Antibody Fv designs against UPF0235 protein DRN74_01475

Target, UPF0235 protein DRN74_01475 from a Micrarchaeota archaeon (possibly one domain of it): MIKEIREGCLLDVEIKPHSEAFSIEGLDPWQNRVKIRVKASPLKGKANRELLSNLKQIIGADVEIVKGEHSTKKTLLIRAKKGEIKKRLNL

Starting antibody Fv: VH: EVQLVESGGGLVQPGGSLRLSCAASGFTLSDYAMHWVRQAPGKGLEWVAYINTEDGSTSYADSVKGRFTISADTSKNTAYLQMNSLRAEDTAVYYCARSPPDPTSSGVMAYWGQGTLVTVSS VL: DIQMTQSPSSLSASVGDRVTITCRASQSINKFLAWYQQKPGKAPKLLIYSASTLQSGVPSRFSGSRSGTDFTLTISSLQPEDFATYYCQQYGKPPATFGQGTKVEIK

The two are predicted to dock like this:
């Protein structure tokens, strides 16, 4: 789920677009992914921009998609320490 | 109303094969995880298999790995369990089950079918 | 695999009694535990998941709690329709594992 690397941490997520509100739902331990709802459609990168913008604001660090840009299953690089990510995302 | 209806059970000899179907109604199959769980006569519950119906990823109990295959056909709103190389210890009622709406609970079985009996006997 | 040790194996109780069933995980599963009810000849029914979250349509007399790796299902005032077998299930990671069940019988 969260893997420490030299540049920060990798976080595996799964996105549900077309949701009523942006929401970090928490870990699905079965799939070992953090489940996140986004309001935007997946079209034209809208869901991705909403995801990255909200996570940057919540965590206070740069976030980028390193795997799964066109998939609901994504791996994110977050330029922050593991403990800060867990605290800010209430994991 | 959420409904799951299993079919395809019956009597089969050891080494044989069966394909179970789980017809879903009242929801879109691709929105939820699906499971198969079995219960031998007079015994407890044993988890068998899981599928993420959106991306097709699966997992299996060790007791069935390599012999059983879970699948889903979203166009028919139906999940399947292909059971090969059947053994006497596979005798059980087989249930299909759907996860709850909570996106963090794909390992939970919120809605169940009534089950289909598979008997493996010579 | 994560083993789930459920106790007691059976109990006898009267309508109106408070009933407590426990389940212990062999390793940490966080809050990722579900409770099911099963009546003879019927499919299991989900009661509780995430240790304490009540499934929709389940009466409020059912509740769940967690202390570390120990989990408790409580029925605050047993009703005639509650005589059944109860199973816990961990979903912290595959494979899912169930307790062996607790049969609740009429005294």
């Amino acid at each position: 789920m969260i893997k420490e690397i030299r540049e920060g941490c990798l976080l595996d997520v799964e996105i549900k677009p077309h949701s009523e509100a942006f929401s970090i739902e928490g870990l699905d331990p079965w799939q070992n992914r953090v489940k996140i709802r986004v309001k935007a459609s997946p079209l034209k990168g809208k869901a991705n921009r909403e995801l990255l913008s909200n996570l940057k604001q919540i965590i206070g660090a740069d976030v980028e998609i390193v795997k799964g840009e066109h998939s609901t299953k994504k791996t994110l690089l977050i330029r922050a320490k593991k403990g800060e990510i867990k605290k800010r995302l209430n994991l | 109303e959420v409904q799951l209806v299993e079919s395809g059970g019956g009597l089969v000899q050891p080494g044989g094969s069966l394909r179970l179907s789980c017809a879903a109604s009242g929801f879109t199959l691709s929105d939820y995880a699906m499971h198969w769980v079995r219960q031998a006569p007079g015994k407890g519950l044993e988890w068998v298999a899981y599928i993420n119906t959106e991306d097709g990823s699966t997992s299996y109990a060790d007791s069935v790995k390599g012999r059983f295959t879970i699948s889903a056909d979203t166009s028919k709103n139906t999940a399947y369990l292909q059971m090969n190389s059947l053994r006497a210890e596979d005798t059980a009622v087989y249930y299909c089950a759907r996860s709850p709406p909570d996106p963090t609970s794909s390992g939970v079985m919120a809605y169940w079918g009534q089950g289909t009996l598979v008997t493996v006997s010579s | 695999d994560i083993q789930m040790t459920q106790s007691p194996s059976s109990l006898s109780a009267s309508v109106g009694d408070r009933v407590t069933i426990t389940c212990r995980a062999s390793q940490s599963i966080n809050k990722f535990l579900a409770w099911y009810q099963q009546k003879p000849g019927k499919a299991p029914k989900l009661l509780i998941y995430s240790a304490s979250t009540l499934q929709s349509g389940v009466p409020s007399r059912f509740s769940g709690s967690r202390s570390g790796t120990d989990f408790t299902l409580t029925i605050s005032s047993l009703q005639p329709e509650d005589f059944a077998t109860y199973y816990c299930q961990q979903y912290g990671k595959p494979p899912a594992t169930f307790g062996q069940g607790t049969k609740v019988e009429i005294k």

The site comprised the target loop residues P29, W30 and Q31, the strand from E25 to D28, and neighbouring residues including E14, K35 and K73. Antibody residues are marked heavy or light and numbered sequentially along each chain, while unmarked residues belong to the target. All structures and binding effects described here came from computation, not from measurement.

In the starting design, W30 was enclosed by heavy H35, W47 and Y50 and light Y91, P94 and A96, with light F32 and Y91 resting on P29. In CDR-H3, heavy P103 lay against E25 and K35, heavy T104 followed E25 to L27, and heavy S106 hydrogen-bonded to D28. In CDR-H2, heavy Y50 hydrogen-bonded to Q31, heavy D55 formed a salt bridge with K73, and heavy E54 sat near the like-charged E14. This design served as the current lead at the outset, and each subsequent design was built on and compared with the lead of the time.

Heavy G107S, in CDR-H3, ranked worse than the current lead. The glycine had only grazed W30, whereas the serine packed against it, but heavy H35 and light Y91 both lost their packing on that tryptophan. Even a small side chain here appeared to disturb the way W30 sat between the chains.

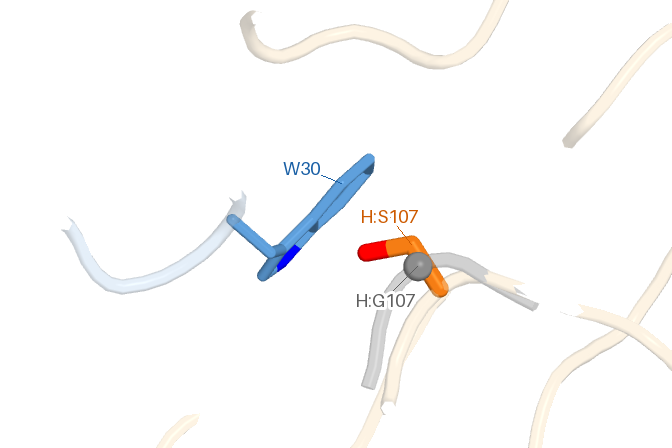
Heavy G107S beside target W30, with the old side chain in gray, the new one in orange and target residues in blue, as in all close-ups. The close-ups each come from a single predicted structure, whose polar contacts are dashed; only those that persist from model to model count as bonds in the text.

Heavy D55S in CDR-H2, together with light P95K in CDR-L3, gave a poorer predicted binder. The aspartate had packed on K73 and paired with its charge, while the serine found no stable partner. Light position 95 remained marginal to W30 with either residue. Nearby, heavy S106 replaced heavy Y50 as a hydrogen-bond partner of Q31, and light Y91 gained a backbone hydrogen bond to W30. The lost salt bridge was a plausible cause, although the two edits could not be separated.

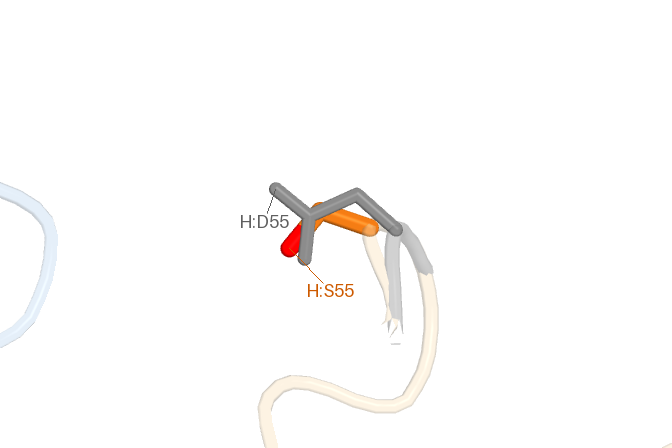
Heavy D55S, with the old binder superimposed on the new pose and no target residue near enough to be drawn.

Light A96I, in CDR-L3, was inferior by the score. Isoleucine packed on W30 as alanine had, but heavy H35 and light Y91 again lost their packing on the ring, and a new salt bridge from heavy D31 to K16 did not make up the deficit. The pocket seemed to have little room for a larger, branched side chain.

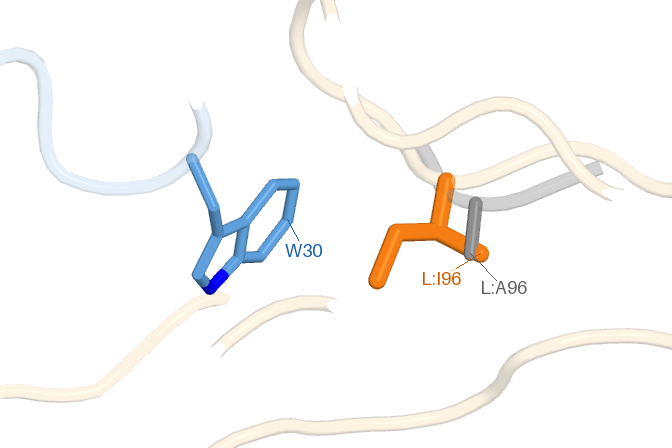
Heavy A96's light-chain position, edited as light A96I, beside target W30.

The pairing of heavy D55L with heavy G107R ranked far worse, and the complex could not be modelled with confidence. The leucine removed the charge that had paired with K73, and the arginine put a long, charged side chain where glycine had just brushed W30. Either could have been disruptive, and there were no reliable new contacts to distinguish them.

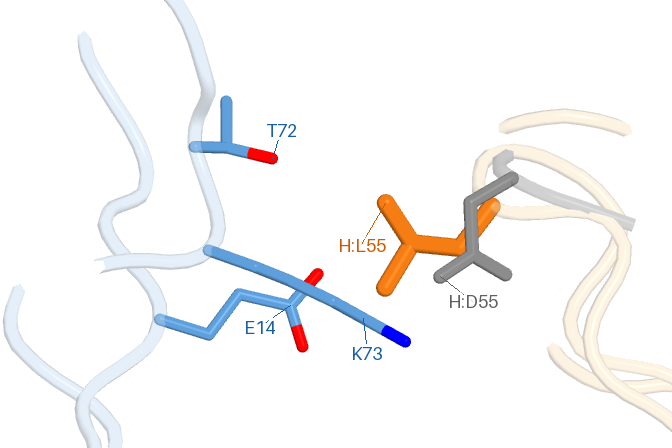
Heavy D55L, with the variant superimposed on the earlier design's pose, near target E14, T72 and K73.

Heavy G107L alone was predicted to diminish binding sharply, and it too left the pose uncertain. Bulk at this position was therefore sufficient for a large loss, even with heavy D55 intact. Taken with the serine and arginine designs, this suggested that glycine mattered for the space it left beside W30, or for the backbone shape it allowed CDR-H3.

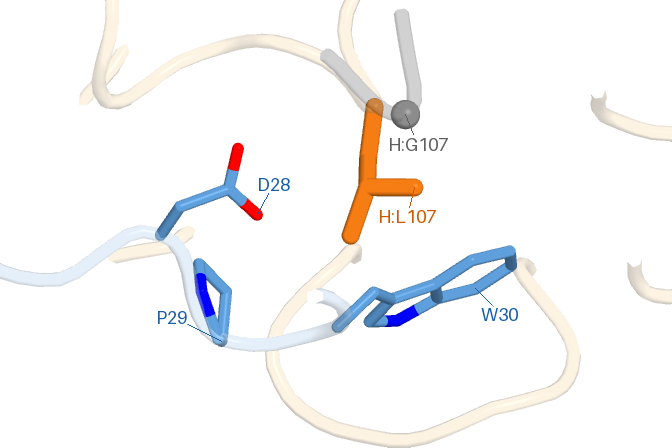
Heavy G107L near target D28, P29 and W30.

With heavy Y50R, in CDR-H2, the design ranked worse. Arginine still packed on W30 but did not keep the tyrosine's hydrogen bond to Q31, while light Y91 gained a backbone hydrogen bond to W30. A flexible, charged side chain was probably a poorer wall for the tryptophan pocket than a flat aromatic ring.

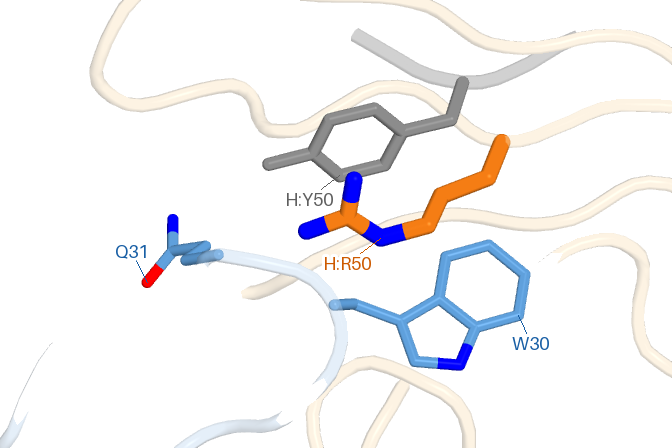
Heavy Y50R beside target W30 and Q31.

Heavy P103E and heavy T104V, made together in CDR-H3, yielded a poorer predicted binder. The proline had packed on E25 and K35 and made a backbone hydrogen bond to K35, but the glutamate hardly reached that lysine. The valine took over these K35 contacts and kept the threonine's packing on E25 and G26, though not on L27. Elsewhere, heavy N52 replaced heavy Y50 in bonding to Q31, and new hydrogen bonds joined heavy E54 to T72 and the light Y91 backbone contact to W30. The loop appeared to have shifted along the strand, perhaps because glutamate was unwelcome near E25, but neither edit could be blamed individually.

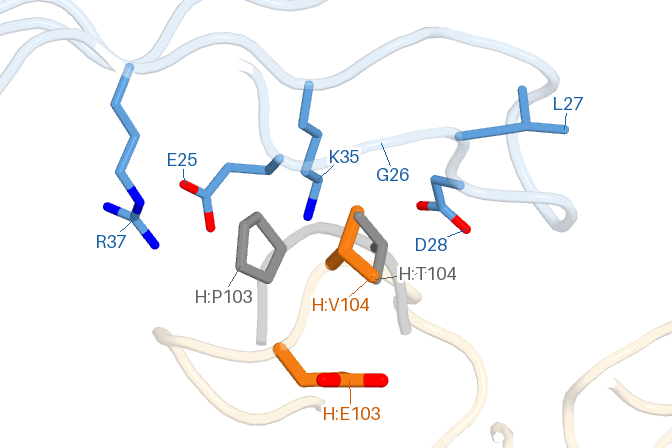
Heavy P103E and T104V with target E25, G26, L27, D28, K35 and R37.

Heavy Y50F was predicted to boost binding and became the current lead. Removing the hydroxyl ended the hydrogen bond to Q31, but the ring now packed on both W30 and Q31, and heavy N52 supplied a hydrogen bond to the glutamine instead. Heavy E54 was no longer close to E14 and formed a salt bridge with K16, as did heavy D31. Since arginine and phenylalanine had both given up the same hydrogen bond with opposite outcomes, the aromatic ring seemed to be the useful part of the tyrosine.

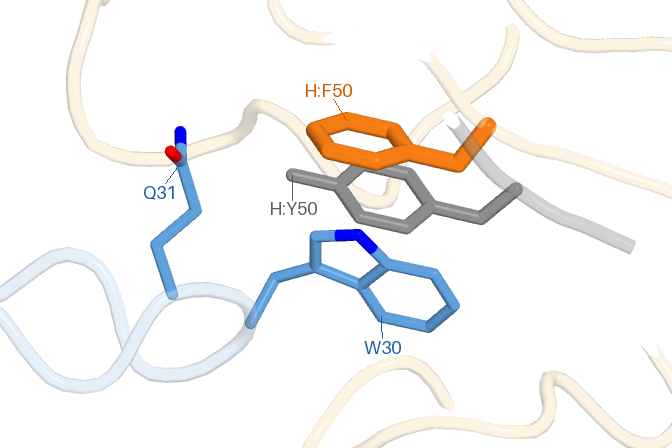
Heavy Y50F beside target W30 and Q31.

Heavy T104V, made alone on this new lead, ranked far worse. Valine retained the threonine's packing from E25 to D28 and added K35, and heavy S106 and light Y91 gained backbone hydrogen bonds. However, the heavy D31 salt bridge to K16, the heavy F50 packing on Q31 and a heavy N52 hydrogen bond to E14 were lost. The local contacts did not explain so large a drop. As valine resembles threonine in shape, the hydroxyl may have helped to position the loop against this partly acidic strand.

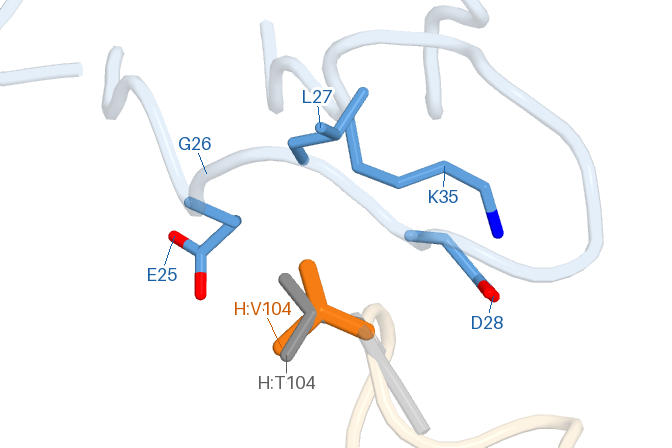
Heavy T104V along target E25, G26, L27 and D28, with K35.

A much poorer predicted binder also resulted from heavy T104W, for which no dependable pose emerged. The threonine had lain closely along E25 to D28, where an indole probably could not fit. Both replacements were consistent with a need for a small, polar side chain.

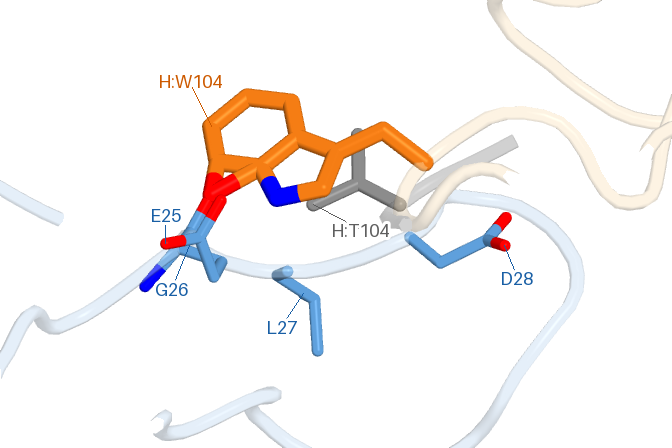
Heavy T104W beside target E25, G26, L27 and D28.

Heavy N52D, in CDR-H2, was superior by the score and was carried forward with heavy Y50F as the current lead. The asparagine had hydrogen-bonded to E14 and Q31. The aspartate kept the bond to Q31 and added a salt bridge to K73, at the price of placing a negative charge near E14. Heavy E54 also came to pack on T72, while heavy S106 lost a hydrogen bond to Q31. Attraction to the lysine apparently outweighed repulsion from the glutamate.

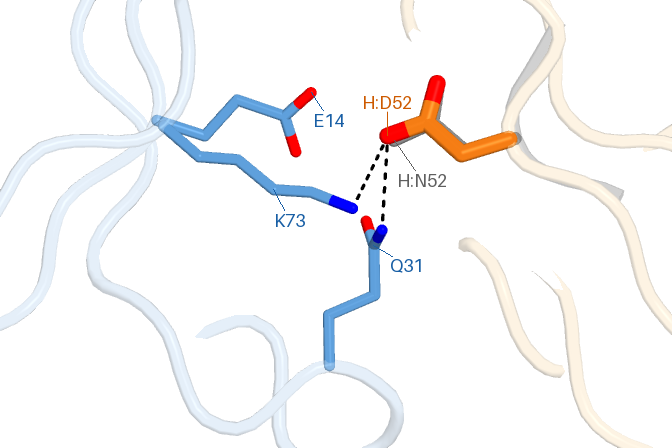
Heavy N52D among target E14, Q31 and K73.

Heavy D55H was predicted to diminish binding. Histidine still packed on K73, added a hydrogen bond to T72 and removed a negative charge from the vicinity of E14, but it gave up the salt bridge to K73. Heavy E54 lost its contacts with K16 and T72 as well. This single edit supported what the earlier paired edits had only suggested, that an acid at heavy position 55 was worth keeping.

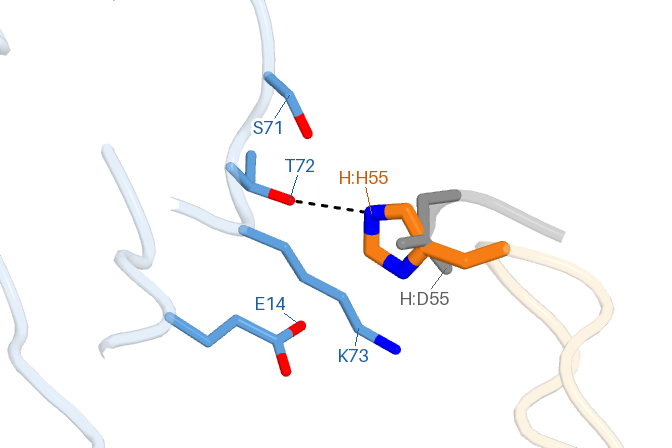
Heavy D55H near target E14, S71, T72 and K73.

The design carrying heavy S106Q, in CDR-H3, ranked worse. Serine had hydrogen-bonded to D28, whereas the longer glutamine only packed on it and bonded to Q31 and K35 instead. Heavy E54 lost its packing on T72, and heavy D55 was no longer near E14. The added hydrogen bonds brought no net benefit, possibly because the extra length nudged the neighbouring interface out of place.

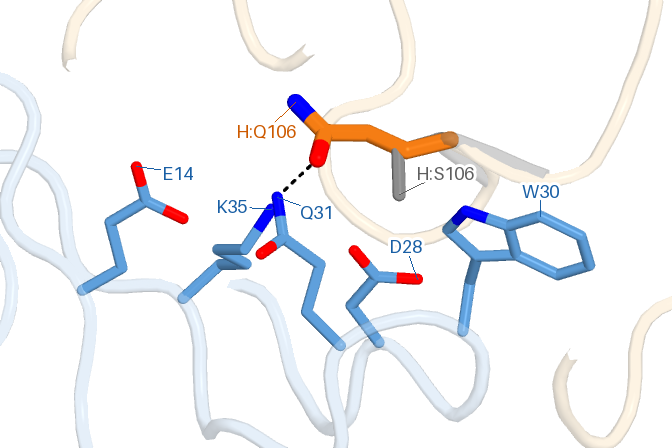
Heavy S106Q among target E14, D28, W30, Q31 and K35.

Heavy P103I combined with light G92N gave a better predicted binder, and both edits entered the current lead. Isoleucine preserved the proline's packing on E25 and K35 and its backbone hydrogen bond to K35, and extended the packing to K16 and R37. The aliphatic stems of such charged residues can offer a useful surface to a hydrophobic side chain. Light position 92, in CDR-L3, stayed at the fringe of P29 and W30, and heavy S106 regained its hydrogen bond to Q31. The contacts pointed to the isoleucine, but neither edit was tested alone.

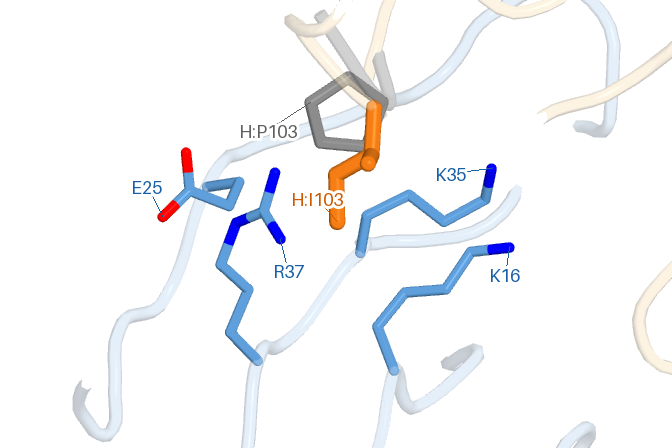
Heavy P103I against target K16, E25, K35 and R37.

Heavy E54D ranked about the same as the current lead, which was kept. The glutamate had formed a salt bridge with K16 and packed on T72. The shorter aspartate lost that bridge and lay near E14, but hydrogen-bonded to T72, in what seemed a roughly even exchange.

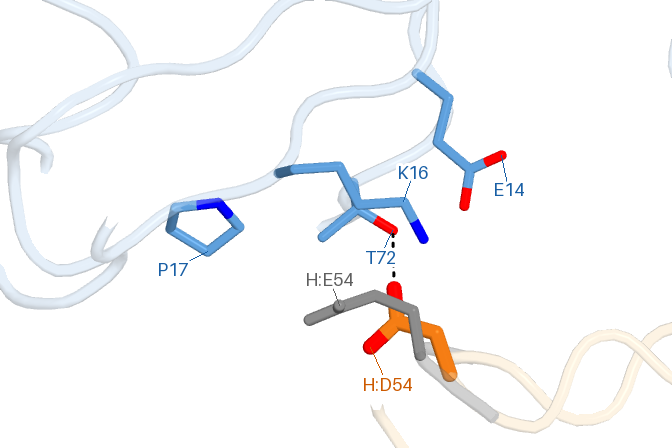
Heavy E54D near target E14, K16, P17 and T72.

Heavy E54W likewise left predicted binding essentially unchanged and was not adopted. Tryptophan traded the salt bridge and the T72 contact for packing on K16 and P17, while light Y91 lost its packing on W30. That both a short acid and a large aromatic were accepted suggested a permissive position whose bridge to K16 was dispensable.

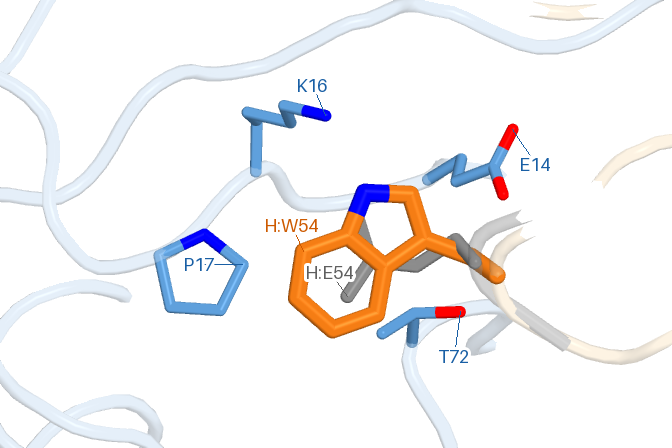
Heavy E54W near target E14, K16, P17 and T72.

Heavy S106D was about level with the current lead by the score, so the serine stayed. Like serine, aspartate hydrogen-bonded to Q31 and D28, the latter now through a backbone bond. It also packed on D28, W30 and Q31 and formed a salt bridge with K35. These gains were probably offset by its proximity to the acidic E14 and D28 and by the loss of heavy F50 packing on Q31.

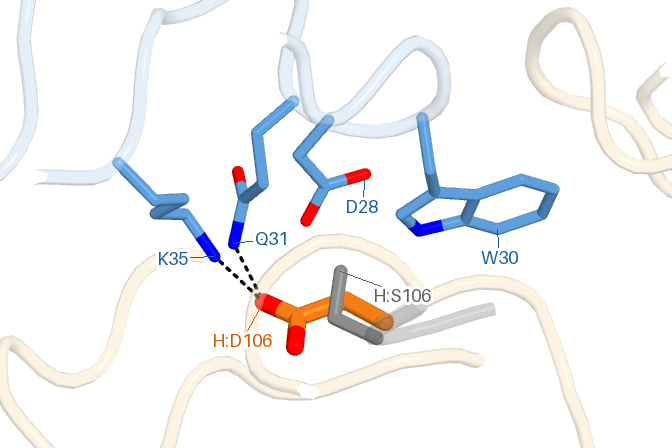
Heavy S106D among target D28, W30, Q31 and K35.

The best design overall carried heavy Y50F, N52D and P103I and light G92N. It ranked far better than the starting design, and its interface was predicted with confidence, including a hydrogen bond from heavy S57 to K73.

Final antibody Fv: VH: EVQLVESGGGLVQPGGSLRLSCAASGFTLSDYAMHWVRQAPGKGLEWVAFIDTEDGSTSYADSVKGRFTISADTSKNTAYLQMNSLRAEDTAVYYCARSPPDITSSGVMAYWGQGTLVTVSS VL: DIQMTQSPSSLSASVGDRVTITCRASQSINKFLAWYQQKPGKAPKLLIYSASTLQSGVPSRFSGSRSGTDFTLTISSLQPEDFATYYCQQYNKPPATFGQGTKVEIK

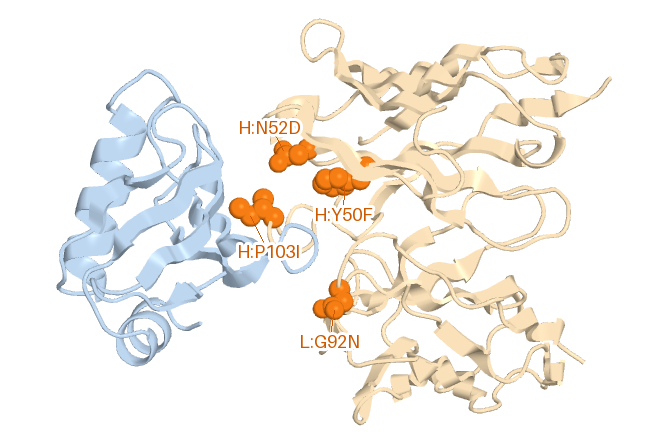
The whole final complex, with the target in pale blue, the binder in pale orange and side chains that differ from the start as orange spheres.

The predictions favored a snug pocket for W30, lined by heavy H35, W47 and F50 and light Y91, P94 and A96, with light F32 and Y91 covering P29. Heavy position 50 did best with an aromatic ring lacking the hydroxyl, and the pocket fared best with glycine at heavy 107 and alanine at light 96. Aspartates at heavy 52 and 55 were favored for pairing with K73, despite the nearby E14. Along the E25 to D28 strand, the preferred residues were threonine at heavy 104 and a short polar side chain at heavy 106. Isoleucine at heavy 103 suited the surface formed by K16, E25, K35 and R37, although it was assessed only alongside light G92N, and heavy 54 tolerated quite different side chains. The changes to avoid were added bulk or positive charge around W30, loss of the acid at heavy 55, a longer side chain such as glutamine at heavy 106, and hydrophobic replacements for heavy T104.